Scientist: We're looking at BrxF, a P-loop-containing protein of the BREX-3 system from Desulfotomaculaceae, and a 64-residue minibinder against it. What are the two chains?

Colleague: The sequence shown for the target may be only one domain of it.
Target, BrxF: MSGNPIYNIKKELAHIGYRRHQLLIICGVEHAKIIQDITRELAIPCINLSLKLSEELLEVPVVQRGRKVNQLVDKIVSESTGEILCFEHIELLFHPQLQQDPMRILENISRNKIIVVSWSGRYANGRLTYAEPEHPEYRVYNELEASVITID
Starting binder: MKIKITPEELKDLIEEIEFMDKDELRKLIKDLKKAMDEDPDNSDYSNYAFLYMVALQKLKELEQ

Co-folded model of the target and the binder:
Amino acid sequence: MSGNPIYNIKKELAHIGYRRHQLLIICGVEHAKIIQDITRELAIPCINLSLKLSEELLEVPVVQRGRKVNQLVDKIVSESTGEILCFEHIELLFHPQLQQDPMRILENISRNKIIVVSWSGRYANGRLTYAEPEHPEYRVYNELEASVITID
Amino acid sequence: MKIKITPEELKDLIEEIEFMDKDELRKLIKDLKKAMDEDPDNSDYSNYAFLYMVALQKLKELEQ
């Protein structure tokens, strides 16, 4: 049933808790609105990780920020209640100045909590992309462990 | 307003923040937050979030 994105997301959330990496990536047409609707319906906490992380890094000396990102993301996740957490923005993880591996971070935190991610890139032909080829943050992911739902 | 911020332009903006006063920083922080809220698919979103962080740090230093 590819015509009801809310139903498809709920179905995947029911299964994903048994996986080693409980990571659900949602992209596609109007994906942000769909995520807003389902998180509101299910009372799933939603965090703008880009903004939250920028605020948490204030307490970290500039030269140490790249090394502290993982610790701060772990703290943000641990402070969230419930079994599911949604990130509505993750772009800061891709910033060249932070020198992070964003997919590894997301996979690591998804081992013990269901993580739903609003993804601004595309998924097609088994490939998940972030940004465009000429963009310094461009990434291509093949053979993902994460679940991906594309909203048409 | 620029559609794409180059690495050199980002460095220059970070350096400009060091010379801003409190009022300039508050305006920049507000404008960056508004840009992120109004254009969530902007290809420079990560740069806006990074500059937001740098501006907040500078404002905190000046308020101490």
């Amino acid at each position: 049933m590819s015509g009801n994105p809310i139903y498809n997301i709920k179905k995947e959330l029911a299964h994903i808790g048994y996986r080693r990496h409980q990571l659900l990536i949602i992209c596609g047409v109007e994906h942000a609105k769909i995520i807003q609707d389902i998180t509101r319906e299910l009372a799933i906490p939603c965090i703008n990780l880009s903004l939250k992380l920028s605020e948490e890094l204030l307490e970290v000396p500039v030269v140490q920020r790249g090394r502290k990102v993982n610790q701060l993301v772990d703290k943000i996740v641990s402070e969230s209640t419930g079994e599911i957490l949604c990130f509505e923005h993750i772009e800061l993880l891709f910033h060249p100045q932070l020198q992070q591996d964003p997919m590894r971070i997301l996979e690591n935190i998804s081992r013990n909590k269901i993580i739903v991610v609003s993804w601004s890139g595309r998924y097609a032909n088994g490939r998940l992309t972030y940004a465009e080829p000429e963009h310094p943050e461009y990434r291509v992911y093949n053979e993902l462990e994460a679940s991906v739902i594309t909203i048409d | 307003m620029k559609i794409k911020i180059t690495p050199e332009e980002l460095k220059d903006l970070i350096e400009e923040i060091e010379f801003m006063d409190k009022d300039e920083l508050r305006k920049l922080i507000k404008d960056l937050k508004k840009a992120m809220d109004e254009d969530p698919d902007n290809s420079d979103y990560s740069n806006y979030a990074f500059l937001y962080m740098v501006a907040l740090q500078k404002l905190k230093e000046l308020e101490q």

Scientist: Where does the binder sit, and how firm is that picture?

Colleague: Helix 3 of the binder does most of the work, with help from helix 2 and the loops. On the target, one patch is helical and greasy, with L51, L57 and L58 beside the charged residues E55, E59 and R65. A second holds H89, E91, L92 and H95, and a loop adds H135, P136 and E137. Structures and outcomes alike are computed, not measured, so whether any of these designs really binds is unknown.

Scientist: The first design makes one swap at the start of helix 3, Y45->M. How does it fare?

Colleague: It is predicted to be strongly deleterious, so the template keeps Y45. In the template, the binder's Y45 hydrogen-bonds to the target's N48 and lies against H89 and E91. With M45, the model finds no dependable placement for the binder, so there are no new contacts to compare. A likely factor is that methionine has neither the aromatic ring nor the hydroxyl of tyrosine.

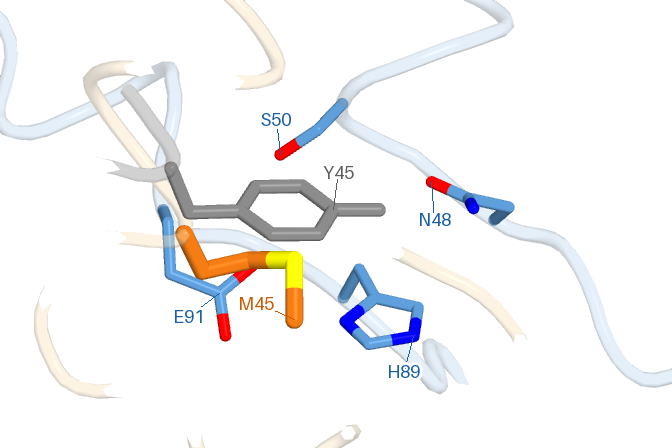
Close-up of Y45->M with target residues N48, S50, H89 and E91; the old side chain is gray, the new one orange and the target blue. Here and below, any dashes link polar atoms that lie close in one sampled model; the description keeps to bonds found in a majority of the models.

Scientist: One residue along, S46->K trades a small polar side chain for a long, positively charged one. What happens?

Colleague: Predicted binding is greatly reduced, and S46 stays. The binder's serine touches the target's E91 and H95 and hydrogen-bonds to E137. Once lysine replaces it, the predicted complex is too uncertain to read. Lysine's charge could in principle suit those two acids, so its bulk is the more plausible problem.

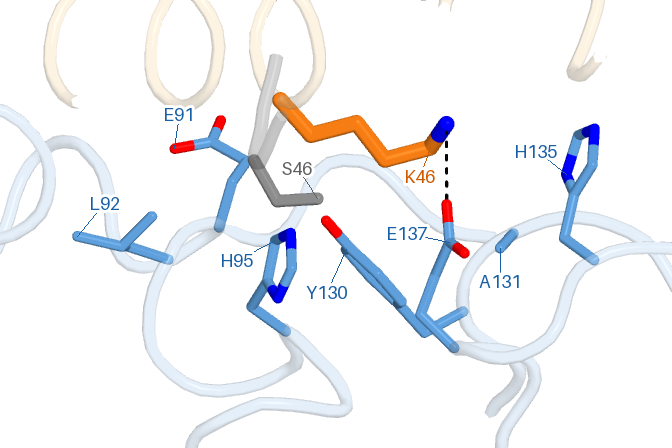
Close-up of S46->K, with target residues E91, L92, H95, Y130, A131, H135 and E137.

Scientist: Now the loop near the binder's N-terminus: K4->R, one positive charge for another.

Colleague: That one is predicted to be neutral, and the template keeps K4. The lysine has only slight contact with the target's E134, while R4 lies against H135 instead. The charge is the same and the contact is still modest, which probably explains why so little changes.

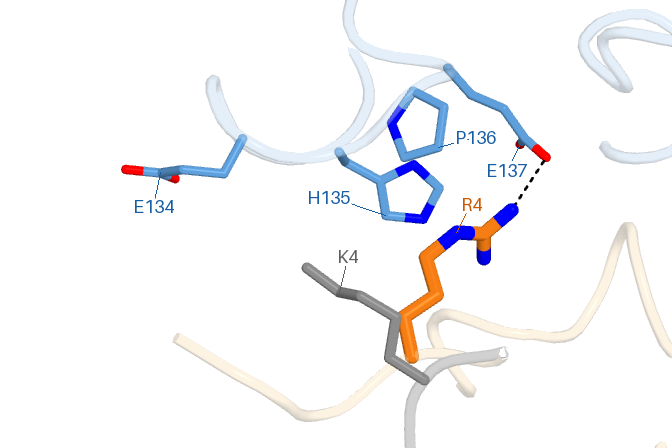
Close-up of K4->R, with target residues E134, H135, P136 and E137.

Scientist: Back in helix 3, A49->L enlarges a small hydrophobic residue. Does the extra grease help?

Colleague: No, this design falls far behind in the prediction, and A49 remains. The binder's alanine rests on the target's L92. With leucine there, no trustworthy arrangement of the two proteins emerges. The simplest inference is that the space beside L92 is too tight for a larger side chain.

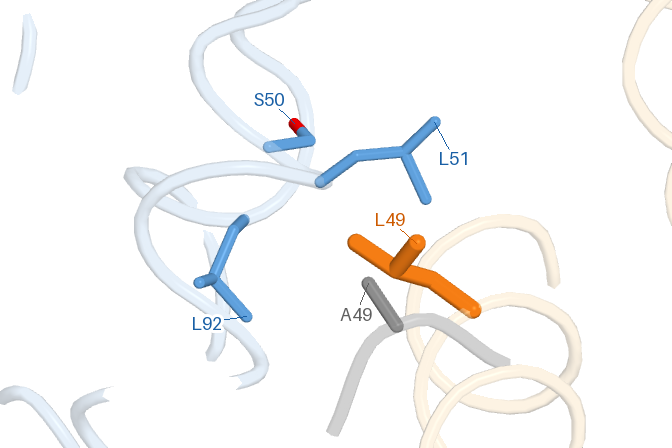
Close-up of A49->L, with target residues S50, L51 and L92.

Scientist: Position 4 again, this time with K4->V, which removes the charge and shortens the side chain.

Colleague: The modelled interface improves, and V4 joins the template. Where the lysine had only a glancing contact with the target's E134, V4 nestles against H135 and P136. A compact hydrophobic side chain probably suits the proline and the histidine ring better than a long charged one.

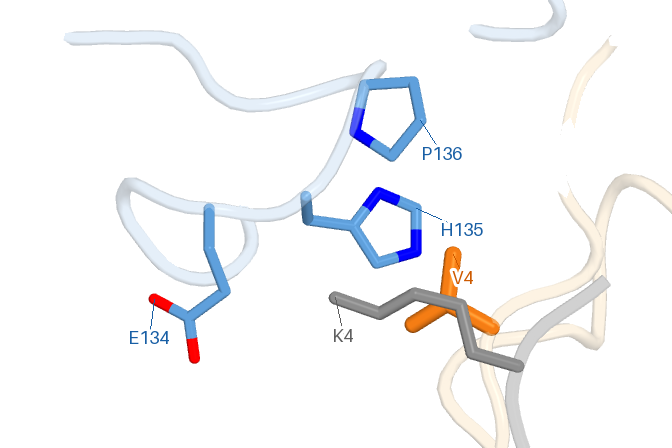
Close-up of K4->V, with target residues E134, H135 and P136.

Scientist: With V4 in place, how does Y45->M do on the new template?

Colleague: It again comes out far behind in the prediction, so Y45 stays. This time the complex can be read. The binder's M45 still touches the target's H89 and E91, but the hydrogen bond to N48 and the contact with S50 are gone. Elsewhere the binder gains contacts from P40 to A32 and from D41 to H31, plus a hydrogen bond from the backbone of A49 to S54. They evidently don't compensate, and the missing polar group of tyrosine is a reasonable suspect.

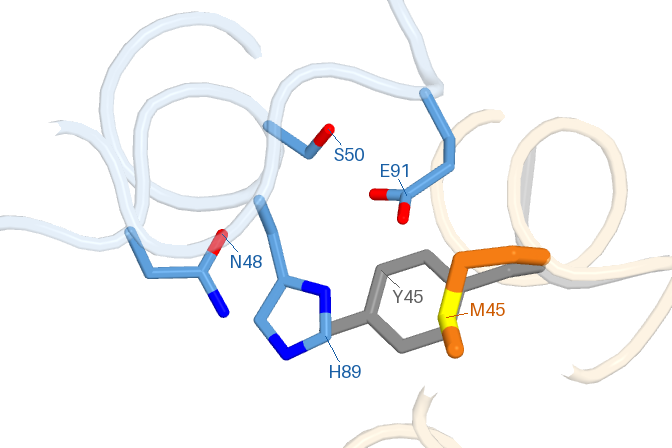
Close-up of Y45->M on the V4 template, with target residues N48, S50, H89 and E91.

Scientist: What about Y45->K, which keeps a polar end but gives up the ring?

Colleague: Predicted binding is reduced, though less severely than with methionine, and the template is unchanged. The binder's K45 keeps only its contact with the target's E91, losing N48, S50 and H89. New contacts from D37 to H89, and from A49 and Y52 to S54, don't rescue it. So a polar end alone isn't enough; tyrosine seems to matter for combining a ring with a hydroxyl.

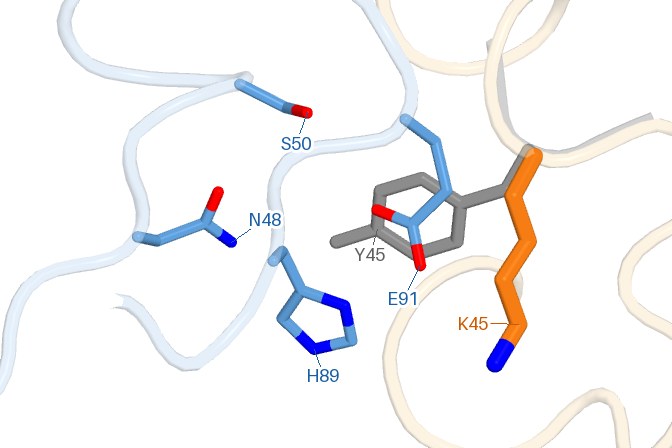
Close-up of Y45->K, with target residues N48, S50, H89 and E91.

Scientist: Further along helix 3, Q57->Y puts a large aromatic in place of a polar side chain.

Colleague: Predicted binding is essentially unchanged, and Q57 is kept. The glutamine hydrogen-bonds to the target's R65; the tyrosine gives that up and leans on L58. One contact seems to pay for the other, with small gains at the target's S54 from the binder's A49 and Y52.

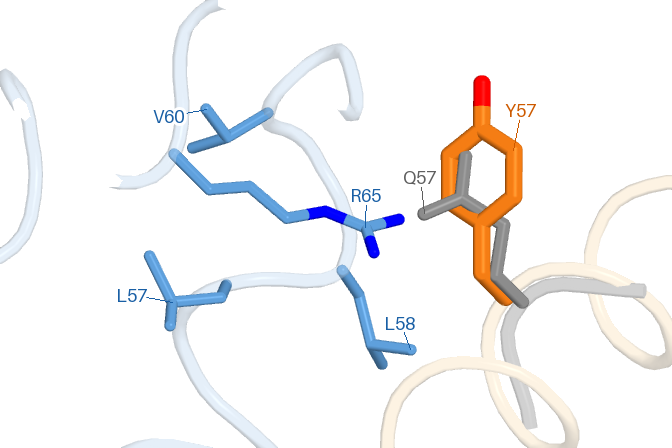
Close-up of Q57->Y, with target residues L57, L58, V60 and R65.

Scientist: And A49->L, now that V4 is present?

Colleague: It is still predicted to be strongly deleterious, and A49 stays. The model again fails to settle on a placement, so the alanine's contact with the target's L92 has no readable replacement. V4 sits elsewhere at the interface and doesn't relieve the problem, which still looks like one of size.

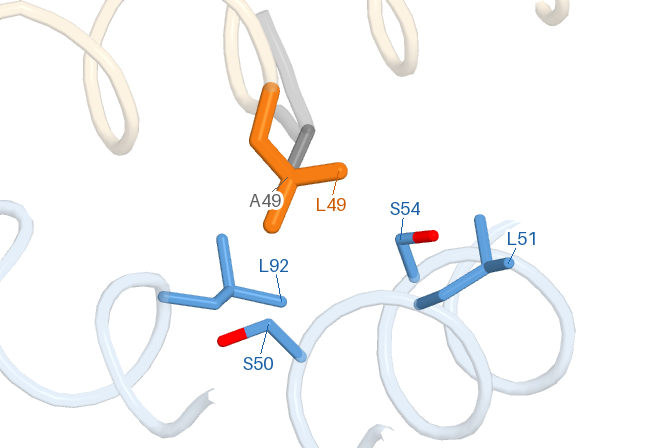
Close-up of A49->L on the V4 template, with target residues S50, L51, S54 and L92.

Scientist: S46->R offers another long, positive side chain at 46. Does it fare differently from lysine?

Colleague: The modelled interface deteriorates badly here too, so the template keeps S46. Yet R46 makes plenty of contacts of its own: salt bridges with the target's E132 and E137, a hydrogen bond to H135, and packing on E91 and Y130. The cost appears among its neighbours. The backbone of S43 loses its hydrogen bond to H135, N47 loses its hydrogen bond to H95, and V4 no longer touches H135. The long side chain probably gains its contacts by disturbing a set that fitted together.

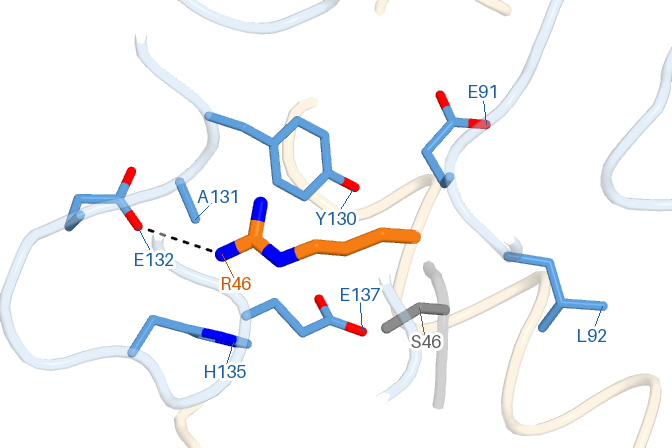
Close-up of S46->R, with target residues E91, L92, Y130, A131, E132, H135 and E137.

Scientist: In helix 2, K33->E reverses a charge. How much does that matter?

Colleague: Very little: it comes out level with the template, which keeps K33. The binder's lysine rests on the target's L51, and the glutamate has no steady contact at all. M36 and Y52 also cover L51, so the loss may simply be minor.

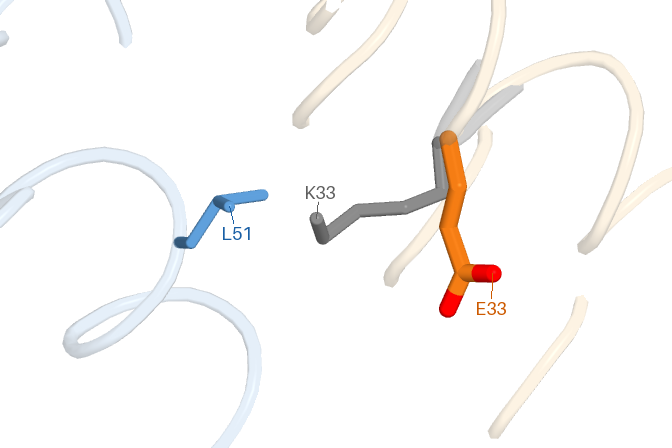
Close-up of K33->E, with target residue L51.

Scientist: V4->N tests a polar side chain at the position that changed earlier.

Colleague: The prediction calls it neutral, and V4 stays in the template. Asparagine has only a faint contact with the target's H135, whereas valine touches both H135 and P136. The contacts alone would suggest a loss, so they don't explain the tie. The gain from K4->V may owe something to losing the lysine as well as to adding grease.

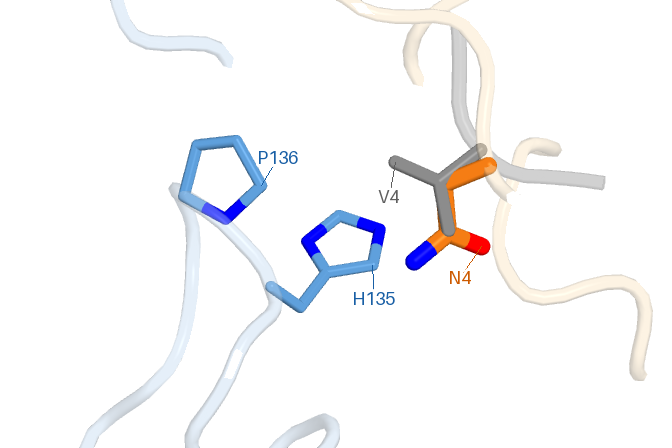
Close-up of V4->N, with target residues H135 and P136.

Scientist: Helix 1 hasn't come up yet. What does L10->Q do?

Colleague: Predicted binding drops sharply, and L10 is retained. The leucine only grazes the target's H95 and Q97, while Q10 makes a hydrogen bond to H95. V4 loses its contact with H135, but that seems too small to account for the fall. The contacts don't explain this result; leucine may matter more within the binder itself.

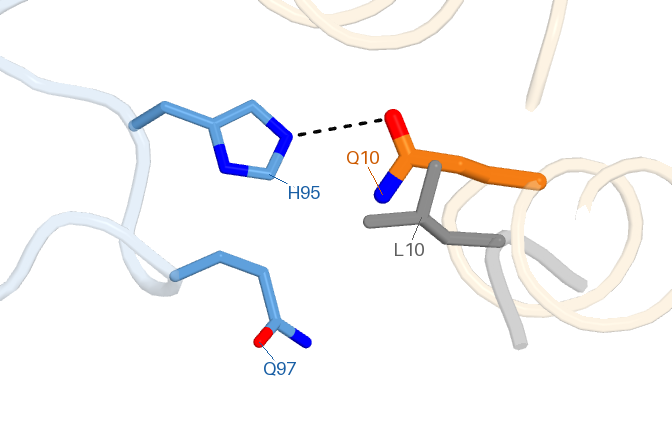
Close-up of L10->Q, with target residues H95 and Q97.

Scientist: A49->P keeps the residue fairly small but puts a proline in the helix.

Colleague: It is predicted to be strongly deleterious, and the alanine remains. No reliable complex forms in the model, so the contact with the target's L92 can't be traced. Size is a weaker explanation here; proline commonly disrupts a helix, and position 49 lies within one.

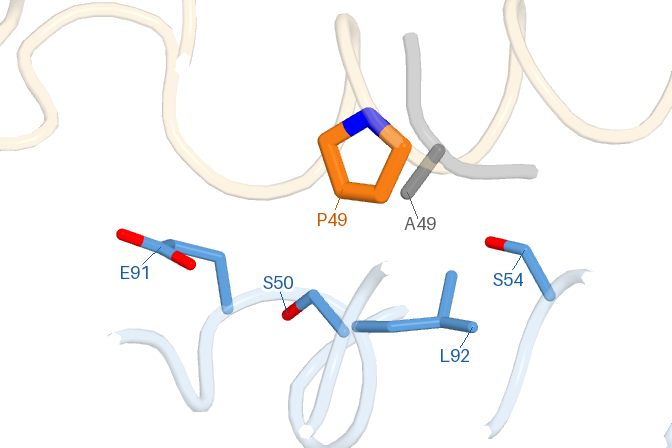
Close-up of A49->P, with target residues S50, S54, E91 and L92.

Scientist: And A49->F, an aromatic at the same place?

Colleague: This also lands far behind in the prediction, leaving the template as it was. The binder's position relative to the target is again unresolved. Phenylalanine is much bulkier than alanine, so crowding near the target's L92 is the likely reason, as with leucine.

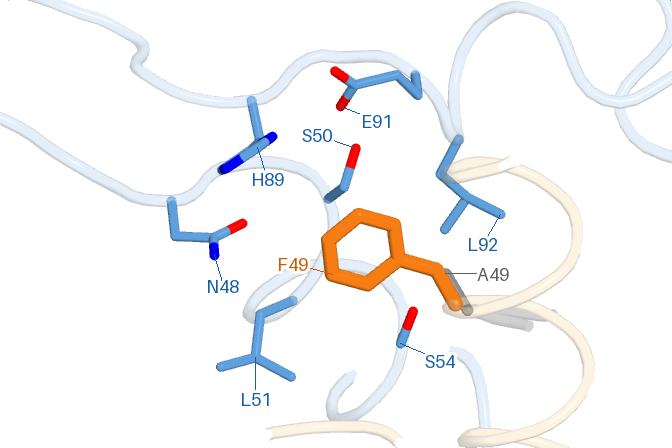
Close-up of A49->F, with target residues N48, S50, L51, S54, H89, E91 and L92.

Scientist: L56->R replaces a hydrophobic residue in helix 3 with a long, charged one. Is that tolerated?

Colleague: More than tolerated: predicted binding is greatly improved, and R56 joins V4 in the template. The binder's leucine packs on the target's L58. R56 keeps that contact and adds a salt bridge with E55. Next to it, the side chain of Q57 gains hydrogen bonds to the backbone of the target's L57, L58 and V60. Pairing a positive charge with an acidic residue is the likely benefit, perhaps helped by the new role of Q57.

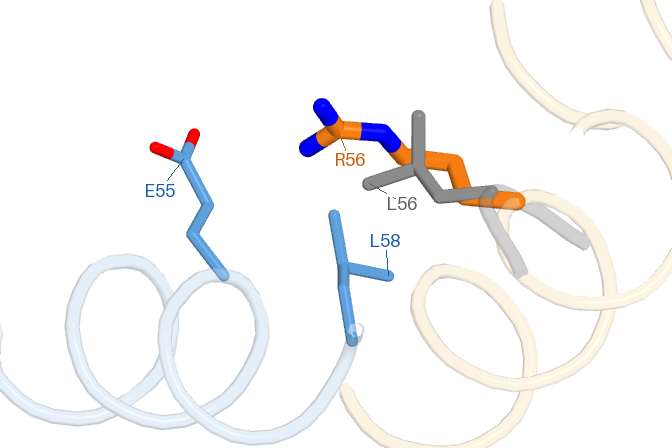
Close-up of L56->R, with target residues E55 and L58.

Scientist: On that template, Q57->E changes a neutral side chain to a negative one of similar size.

Colleague: It comes out behind in the prediction, so Q57 stays beside R56. The glutamate forms a salt bridge with the target's R65 and still packs on L58, but all three hydrogen bonds to the target's backbone disappear. One charge pair apparently doesn't make up for them.

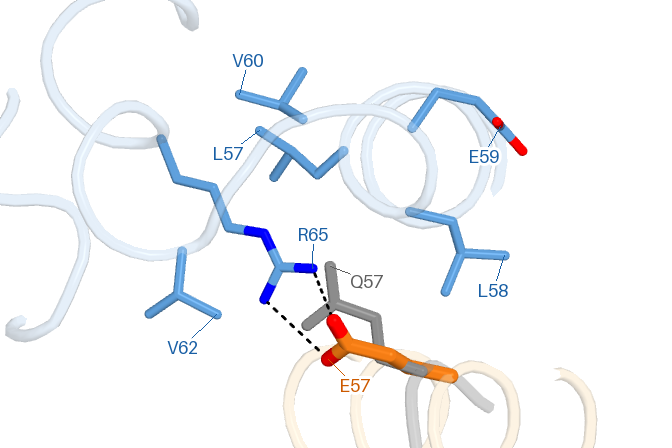
Close-up of Q57->E, with target residues L57, L58, E59, V60, V62 and R65.

Scientist: Then L10->F, which keeps helix 1 hydrophobic but adds a ring.

Colleague: The prediction is strongly deleterious, and L10 stays. F10 packs on the target's H95, where leucine has only a marginal contact, and D44 and F50 gain contacts with H135 and L98. More contact, yet a much poorer result: the interface doesn't explain it. A poor fit of the larger ring within the binder is possible, but not shown.

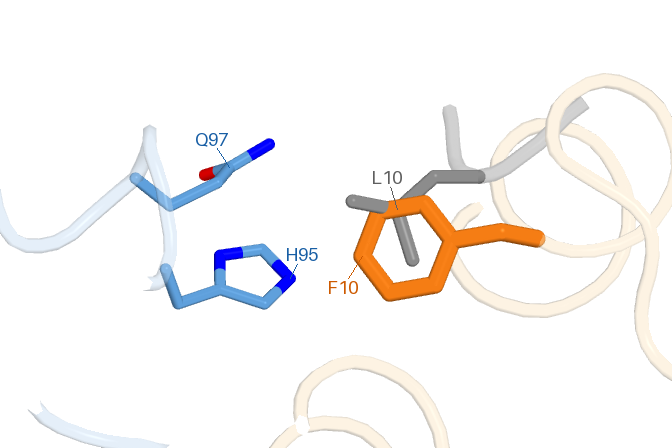
Close-up of L10->F, with target residues H95 and Q97.

Scientist: So which design stands as the best overall?

Colleague: The one carrying K4->V/L56->R, which is predicted to be far better than the start.
Best design: MKIVITPEELKDLIEEIEFMDKDELRKLIKDLKKAMDEDPDNSDYSNYAFLYMVARQKLKELEQ

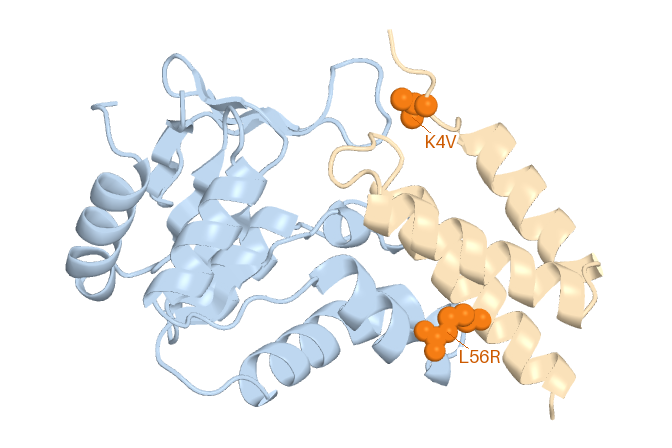
The whole complex, with the target pale blue, the binder pale orange and the side chains that differ from the start as orange spheres.

Scientist: What does this target want from a binder, then?

Colleague: The predictions favor a helix 3 that mixes small, aromatic and charged residues, each in its place. At 45, keep tyrosine, facing the target's N48, S50, H89 and E91; methionine and lysine both lose ground. At 46, keep serine near E91, H95 and E137, and avoid long, positive side chains, even when they find acids to pair with. At 49, keep alanine against L92: leucine and phenylalanine are probably too big, and proline is a risk to the helix.

Scientist: And the charged patch?

Colleague: At 56, arginine is favored, reaching E55 while still covering L58. At 57, glutamine works well beside R56, and glutamate does worse there. Tyrosine is neutral at 57, but only in a design without R56, so that tie may not carry over. K60 pairs with the target's E59 and is worth keeping on chemical grounds, though no swap tests it.

Scientist: What about the edges?

Colleague: At 4, valine is favored over lysine near H135 and P136, but asparagine ties with valine, so a hydrophobic residue isn't strictly required. Position 33 tolerates a charge reversal. L10 should stay leucine, for reasons the contacts leave open. The broader lesson is that adding contacts isn't enough: R46, E57 and F10 all gain some, and all are predicted to be worse.